Interviewer: This site on elongation factor P from Paramagnetospirillum magneticum mixes greasy side chains with acidic ones and exposed backbone. How does a nanobody satisfy them all?

The target sequence is: MKINANLIRPGNILEHNGRQYAVLKTQIVQPGKGGAFITVEMRDIRTGNKTNERWRTADTIEKCNVEAKECTFLFKDDSNMTFMDSESFEQFTMPNDTLGDTIGFLQDGMVVEVDFVEGSPVSITLPEKVVMKVVEADPVVKGQTASSSYKPAKLENGMKILVPPFLEEGEVIIVNTTDCSYVERFKG

The starting nanobody is: EVQVVESGGGLVQPGGSLRLSCAASGFTSSSGIMSIGWYRQAPGNQHERVAIISSSGSTKYPDSVKGRFTISRDNAKNTGYLQMNSLKSEDTAVYYCATMIMRSANYAKLYWGQGTQVTVSS

This is the structural model for those sequences.
């Protein structure tokens, strides 16, 4: 979709020089003569590299179509995750490094949100909260309070997080996937 | 256990109508059914999707049945329907319901029914 450059906003995805960029910051500059222009700081969505561009406010640029879809995780191998579009039942793959360290939260059948840019999947949002079993935690220490010192614990996926001192090995808990934090015990 | 059961198949003359039902049960998720699809398979052929309806009610059909088949759903009954009108001999097949069912708050799985025979002949 073509738009005038003065309409560029943070969060837009732009097509520029065969690459797709997420807009981070914009600033309109009006130099007394020569007309206004917009400066745009943006990040290549594939490489993460930042770049800066300048356009006249009336210049036409390409804004990408972005569509979020609910998808179901099926399985992964050493290189790729396989998902199914939960509405169309069509399958597709994404590289494991799209999730990086958070790939450890994936479980069979998990529903995730996948962003598609111009029909290609580019990013995954995990559920905010997931259920995990604690497989290692230091014993409960007499005299400690729930808020005085969190202790390390190891989850069933191998991740280490901080938990309240009362939490024991073998307990099932809810974890926030955004910041890898303990939320509460799982009540079943 | 989760079950998906089709019904409503049978023998019908060309130009006739049938209504298939797809009833899902055995799940406790508050959101229940996400999407329902109808597929068919005639002898010697691969599965063909003939209708799909999303959780929002959006529908899709291939050209071979568009205008003749209508998918719908009753979320209160966890049931999908396929209304088949103006049936032709080439519609003869076993019809299968495929249902994406939310097993828990963040987990879903696709379930298939056992199939119901539709035969269109004079």
């Amino acid at each position: 979709m073509k738009i005038n450059a003065n309409l560029i906003r943070p969060g837009n995805i732009l097509e520029h020089n065969g690459r797709q960029y997420a807009v981070l910051k914009t600033q309109i500059v009006q130099p007394g003569k020569g007309g206004a222009f917009i400066t745009v700081e943006m990040r290549d969505i594939r490489t993460g590299n930042k770049t800066n561009e300048r356009w006249r406010t009336a210049d036409t640029i390409e804004k990408c179509n972005v569509e979020a879809k609910e998808c179901t995780f099926l399985f992964k191998d050493d290189s790729n995750m396989t998902f199914m579009d939960s509405e169309s039942f069509e399958q597709f793959t994404m590289p494991n490094d799209t999730l990086g360290d958070t790939i450890g939260f994936l479980q069979d059948g998990m529903v995730v949100e996948v962003d598609f840019v111009e029909g290609s999947p580019v990013s995954i949002t995990l559920p905010e909260k997931v259920v995990m079993k604690v497989v290692e935690a230091d014993p409960v220490v007499k005299g400690q309070t729930a808020s005085s010192s969190y202790k390390p614990a190891k989850l069933e996926n191998g991740m280490k997080i901080l938990v309240p001192p009362f939490l024991e090995e073998g307990e099932v808990i809810i974890v926030n996937t955004t910041d890898c934090s303990y939320v509460e015990r799982f009540k079943g | 256990e989760v079950q998906v059961v089709e019904s409503g198949g049978g023998l019908v003359q060309p130009g006739g109508s049938l209504r298939l039902s797809c009833a899902a049960s055995g799940f406790t998720s508050s959101s229940g059914i996400m999407s329902i699809g109808w597929y068919r398979q005639a002898p010697g052929n691969q599965h063909e999707r003939v209708a799909i309806i999303s959780s929002s009610g959006s529908t899709k059909y291939p050209d071979s049945v568009k205008g003749r088949f209508t998918i719908s759903r009753d979320n209160a009954k966890n049931t999908g329907y396929l209304q088949m009108n103006s049936l032709k001999s080439e519609d003869t097949a076993v019809y299968y319901c495929a249902t994406m069912i939310m097993r828990s708050a963040n987990y879903a799985k696709l379930y298939w029914g056992q199939g119901t025979q539709v035969t269109v002949s004079s």

Designer: Every structure here, and every gain, loss or lack of change, is a computed estimate rather than a measurement. Numbering runs sequentially along each chain, not by an antibody scheme. At the start, binder Y39, I52, A98, M100 and L110 gather around target F89, while the CDR3 loop pairs its backbone with target G109 and V111.

Interviewer: What happens with binder mutations S to H at position 35 and S to T at position 55?

Designer: Predicted binding is far weaker. In CDR1, S35 hydrogen-bonds to the backbone of target S86 and E87, whereas S55 in CDR2 has no consistent partner. The variant cannot be placed reliably. Histidine may crowd that target loop, but the mutations' effects can't be separated.

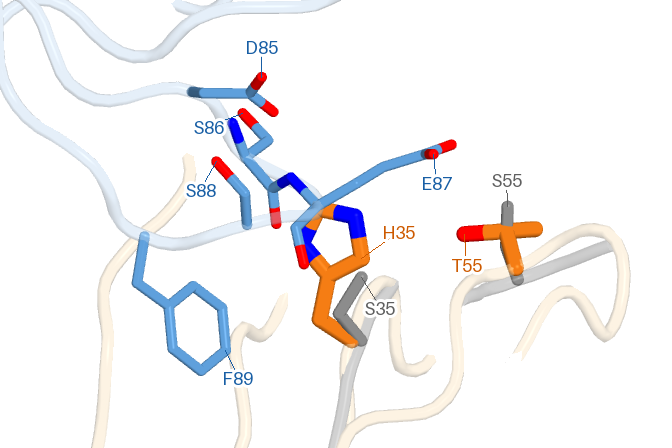
S to H at position 35 and S to T at position 55 are overlaid on the earlier pose near target S86, E87 and F89, with old side chains gray, new ones orange and target residues blue. Throughout, dashed lines are the polar contacts of just the one model drawn; only those that persist from model to model count as bonds in the text.

Interviewer: And A to H at position 108?

Designer: It ranks far lower. In CDR3, A108 makes a backbone hydrogen bond with target G109. With histidine no dependable pose emerges, perhaps because the ring keeps the backbones apart.

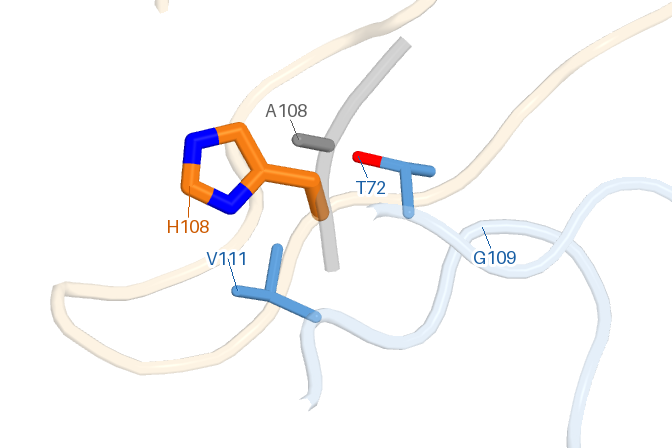
A to H at position 108 is shown with target T72, G109 and V111.

Interviewer: What about M to S at position 102?

Designer: This variant is expected to be a weaker binder. M102 in CDR3 rests against target V111. Small, polar serine probably gives up that hydrophobic contact, though its placement is uncertain.

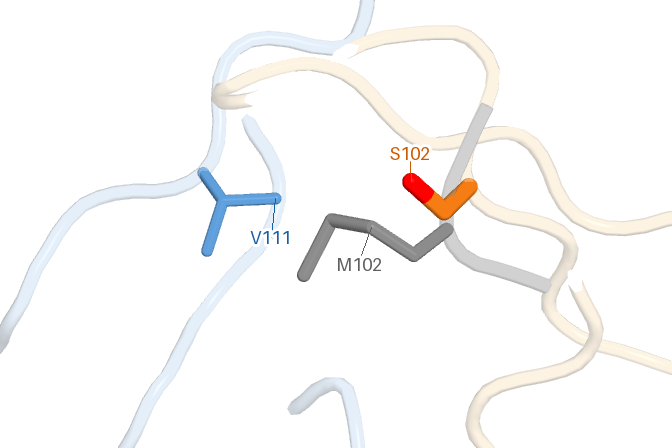
M to S at position 102 appears beside target V111.

Interviewer: Take A to T at position 98 with M to E at position 100.

Designer: The pair ranks far lower. Both original CDR3 residues touch target F89, and M100 also reaches target M84 and S86. The new arrangement is unresolved. Burying a charge there would plausibly be costly, but threonine could contribute too.

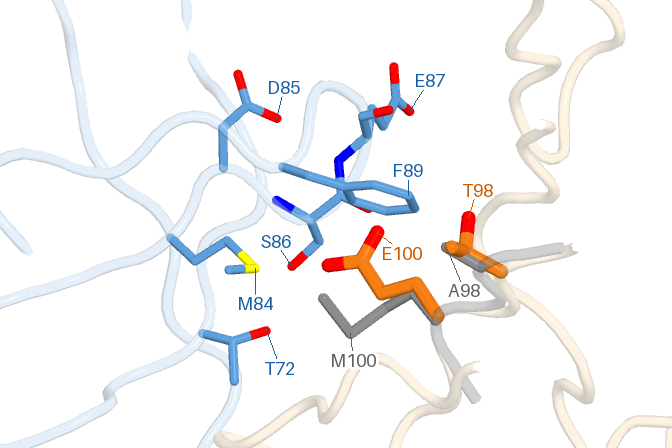
A to T at position 98 and M to E at position 100 are overlaid on the earlier pose near target M84, S86 and F89.

Interviewer: How about S to K at position 35 and I to M at position 52?

Designer: Predicted binding is much weaker, with no trustworthy pose. I52 in CDR2 lies against target S88 and F89. Methionine might fit there differently, or the long lysine might disrupt serine's bonds to the target backbone.

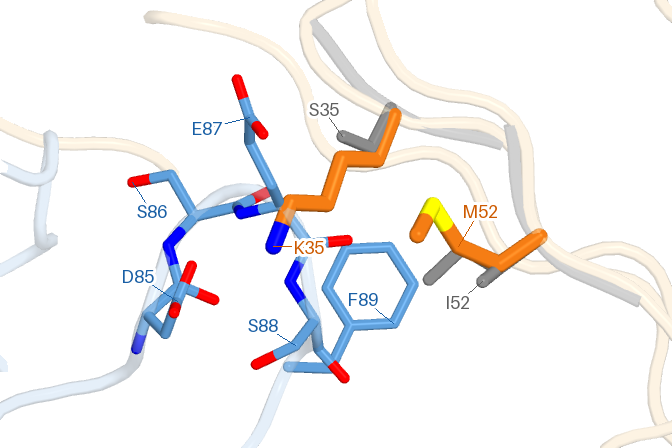
S to K at position 35 and I to M at position 52 are laid onto the earlier pose by target E87, S88 and F89.

Interviewer: And I to Y at position 52 with Y to W at position 107?

Designer: That ranks far lower too. Binder Y107, in CDR3, hydrogen-bonds to target Q107 and sits against target G109 and M110. Both replacements add bulk and either might fit poorly, but without a reliable structure that is conjecture.

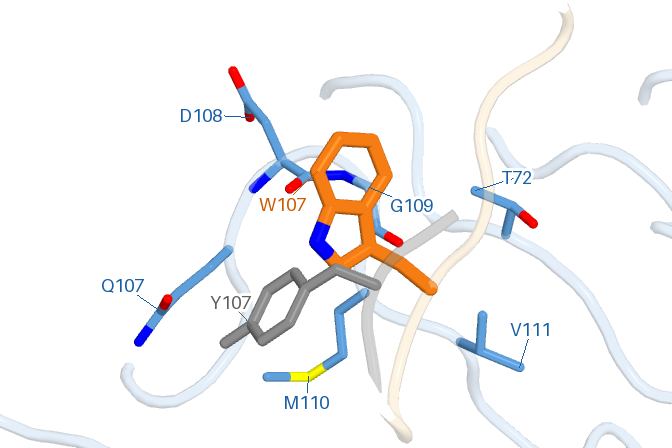
Y to W at position 107 is overlaid on the earlier pose near target Q107, G109 and M110.

Interviewer: What do M to I at position 100 and A to S at position 108 give?

Designer: The variant is expected to be a far weaker binder, and its contacts are unclear. Branched isoleucine may not follow flexible methionine across target M84, S86 and F89, or serine may disturb the pairing with target G109.

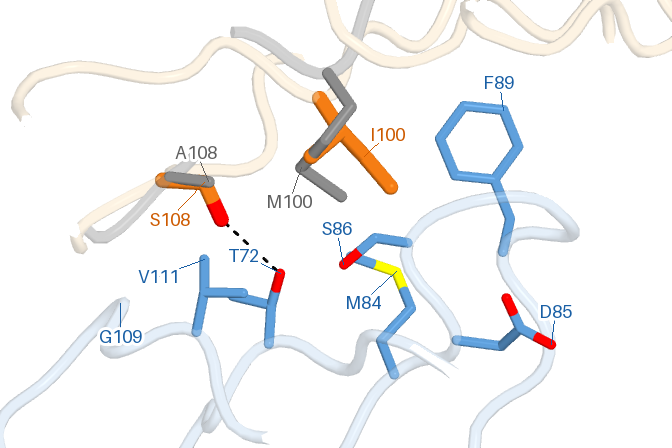
M to I at position 100 and A to S at position 108 appear with target M84, F89 and G109.

Interviewer: What about G to S at position 37?

Designer: It ranks much lower. This CDR1 glycine only grazes target F89, and the variant has no convincing placement. One inference is that having no side chain leaves room for the target's ring.

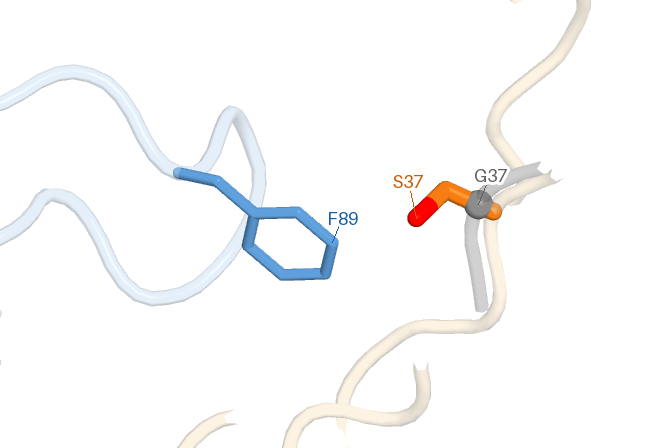
G to S at position 37 is laid onto the earlier pose beside target F89.

Interviewer: And G to R at position 37 with N to G at position 106?

Designer: Predicted binding is far weaker, and the pose is doubtful. N106 in CDR3 pairs its backbone with target V111 and touches target P127. Glycine could loosen that segment, although arginine beside target F89 might suffice, since even serine fares badly there.

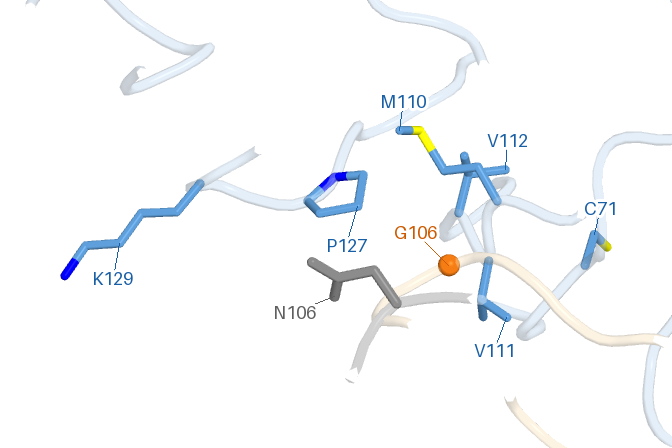
N to G at position 106 is overlaid on the earlier pose near target V111, P127 and K129.

Interviewer: How does S to D at position 35 fare?

Designer: It ranks far lower, so the starting sequence remains the working design. No clear pose emerges, but aspartate cannot donate a hydrogen bond as serine's hydroxyl does, and it would bring negative charge close to target E87.

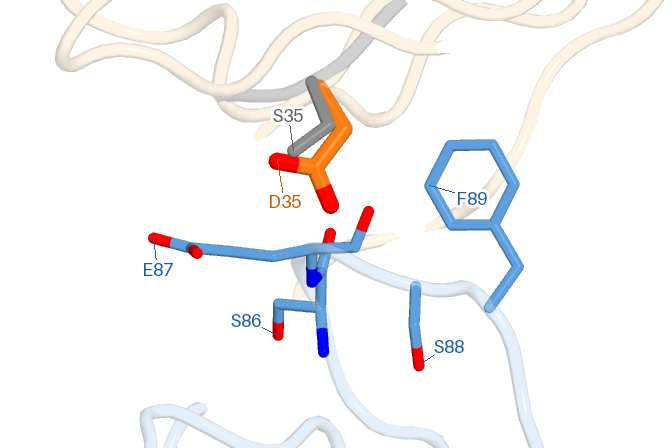
S to D at position 35 is laid onto the earlier pose by target S86, E87 and F89.

Interviewer: What about Y to F at position 107?

Designer: This variant is expected to be a far stronger binder, and it becomes the working design. The ring still lies against target Q107, G109 and M110. The hydrogen bond to target Q107 disappears, as does the one from binder S35 to target S86. Perhaps the hydroxyl costs more to remove from water than its bond repays, but the contacts alone don't explain the gain.

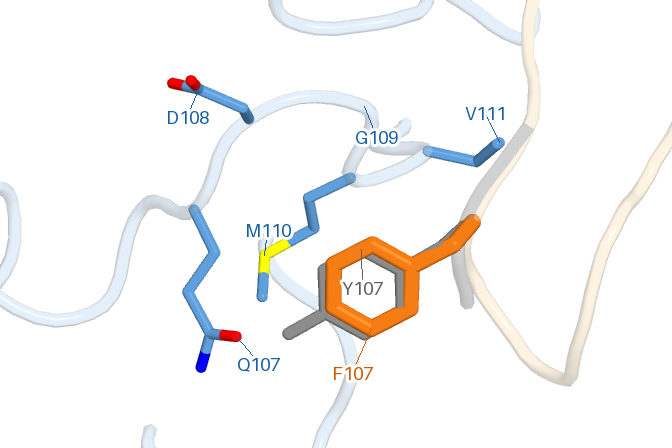
Y to F at position 107 is shown with target Q107, G109 and M110.

Interviewer: From there, take I to N at position 52 and N to Y at position 106.

Designer: It ranks lower than the working design. Binder N52 bonds to the backbone of target E87 but loses the packing against target S88 and F89. Binder Y106 keeps the contacts with target V111 and P127, and binder S35 regains its bond to target S86. The lost packing may outweigh the added bonds, though neither mutation is isolated.

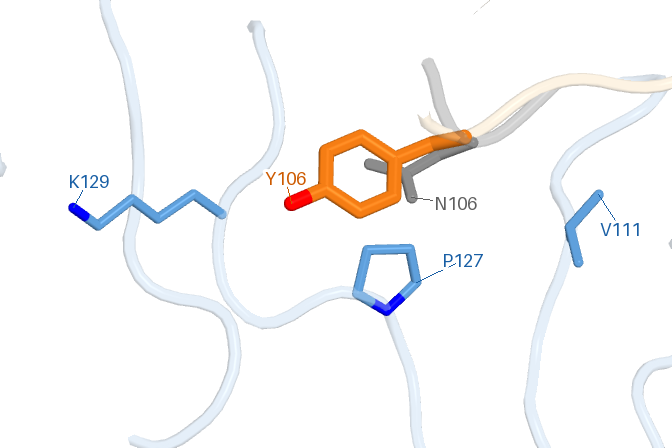
N to Y at position 106 appears with target V111, P127 and K129.

Interviewer: And S to Y at position 35 with N to M at position 106?

Designer: Predicted binding is much weaker, with no settled pose. Methionine could in principle keep the backbone bond to target V111. Suspicion therefore falls on tyrosine, which may be too large for serine's place against target E87 and F89.

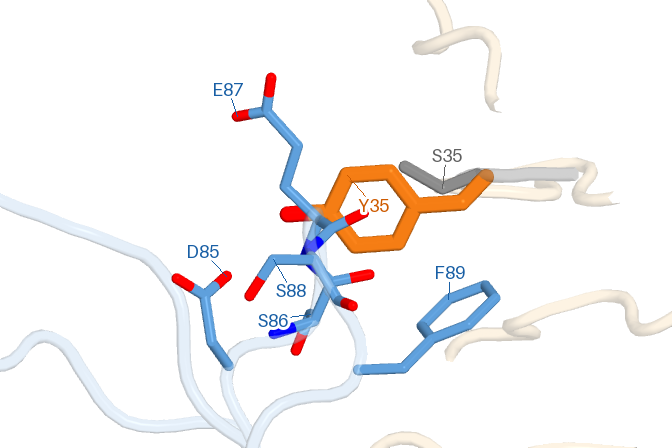
S to Y at position 35 is overlaid on the earlier pose near target S86, E87 and F89.

Interviewer: How about M to R at position 34 and I to L at position 52?

Designer: The variant ranks higher, and both mutations join F107 in the working design. In CDR1, M34 touches target E70 and S86, whereas arginine forms a salt bridge with E70 and lies along target S86 and E87. Leucine preserves the packing against target S88 and F89. Binder S35 and the backbone of binder S55 gain hydrogen bonds to target E87, while binder A98 loses contact with F89. Charge pairing plausibly helps, but the credit belongs to the pair.

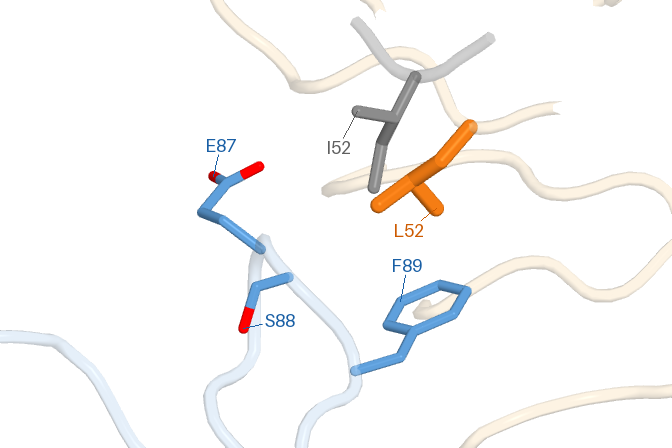
I to L at position 52 is shown with target E87, S88 and F89.

Interviewer: And L to K at position 52?

Designer: It is expected to be a far weaker binder, so leucine stays. Lysine forms a salt bridge with target E87, but the packing against target S88 and F89 is gone and the nanobody sits differently. The charge pair apparently cannot replace that fit.

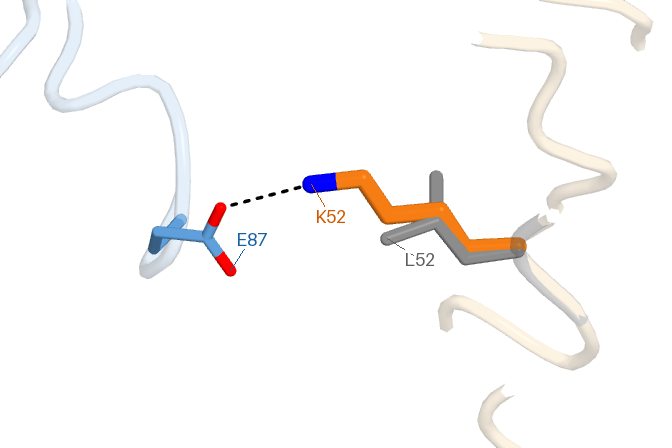
L to K at position 52 appears beside target E87, with the old binder laid onto the new pose.

Interviewer: Which design is best overall?

Designer: The one carrying R34, L52 and F107. Its predicted binding is far stronger than the starting nanobody's, and its interface is modelled with confidence.

Its sequence is: EVQVVESGGGLVQPGGSLRLSCAASGFTSSSGIRSIGWYRQAPGNQHERVALISSSGSTKYPDSVKGRFTISRDNAKNTGYLQMNSLKSEDTAVYYCATMIMRSANFAKLYWGQGTQVTVSS

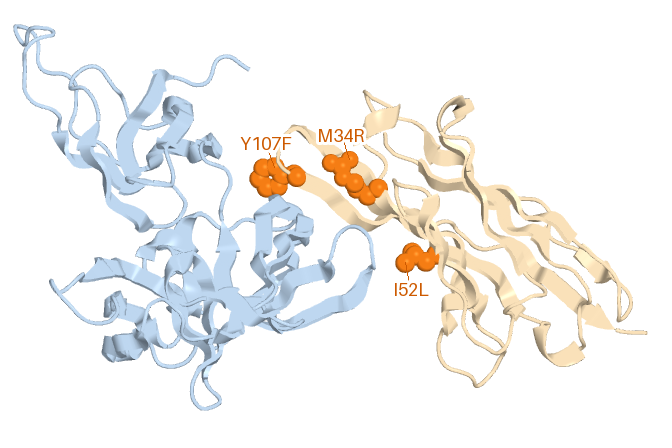
The whole final complex shows the target in pale blue, the binder in pale orange and the side chains that differ from the start as orange spheres.

Interviewer: So what does this target want from a binder?

Designer: The predictions favor hydrophobic cover for target F89 from binder L52, M100 and L110, with the latter two also covering target M84, and binder M102 against target V111. Binder N106 and A108 pair their backbones with target V111 and G109, and between them phenylalanine is preferred to tyrosine. Near the target's acidic E70 and E87, the favored design has arginine at 34 and hydrogen-bonding serines at 35 and 55, while framework R49 bonds to the backbone of target S88.

They also favor keeping the binder's small residues: serine at 35, glycine at 37 and alanine at 108. They argue against adding bulk or charge there, shortening M102 to serine, or trading the packing at position 52 for a polar contact.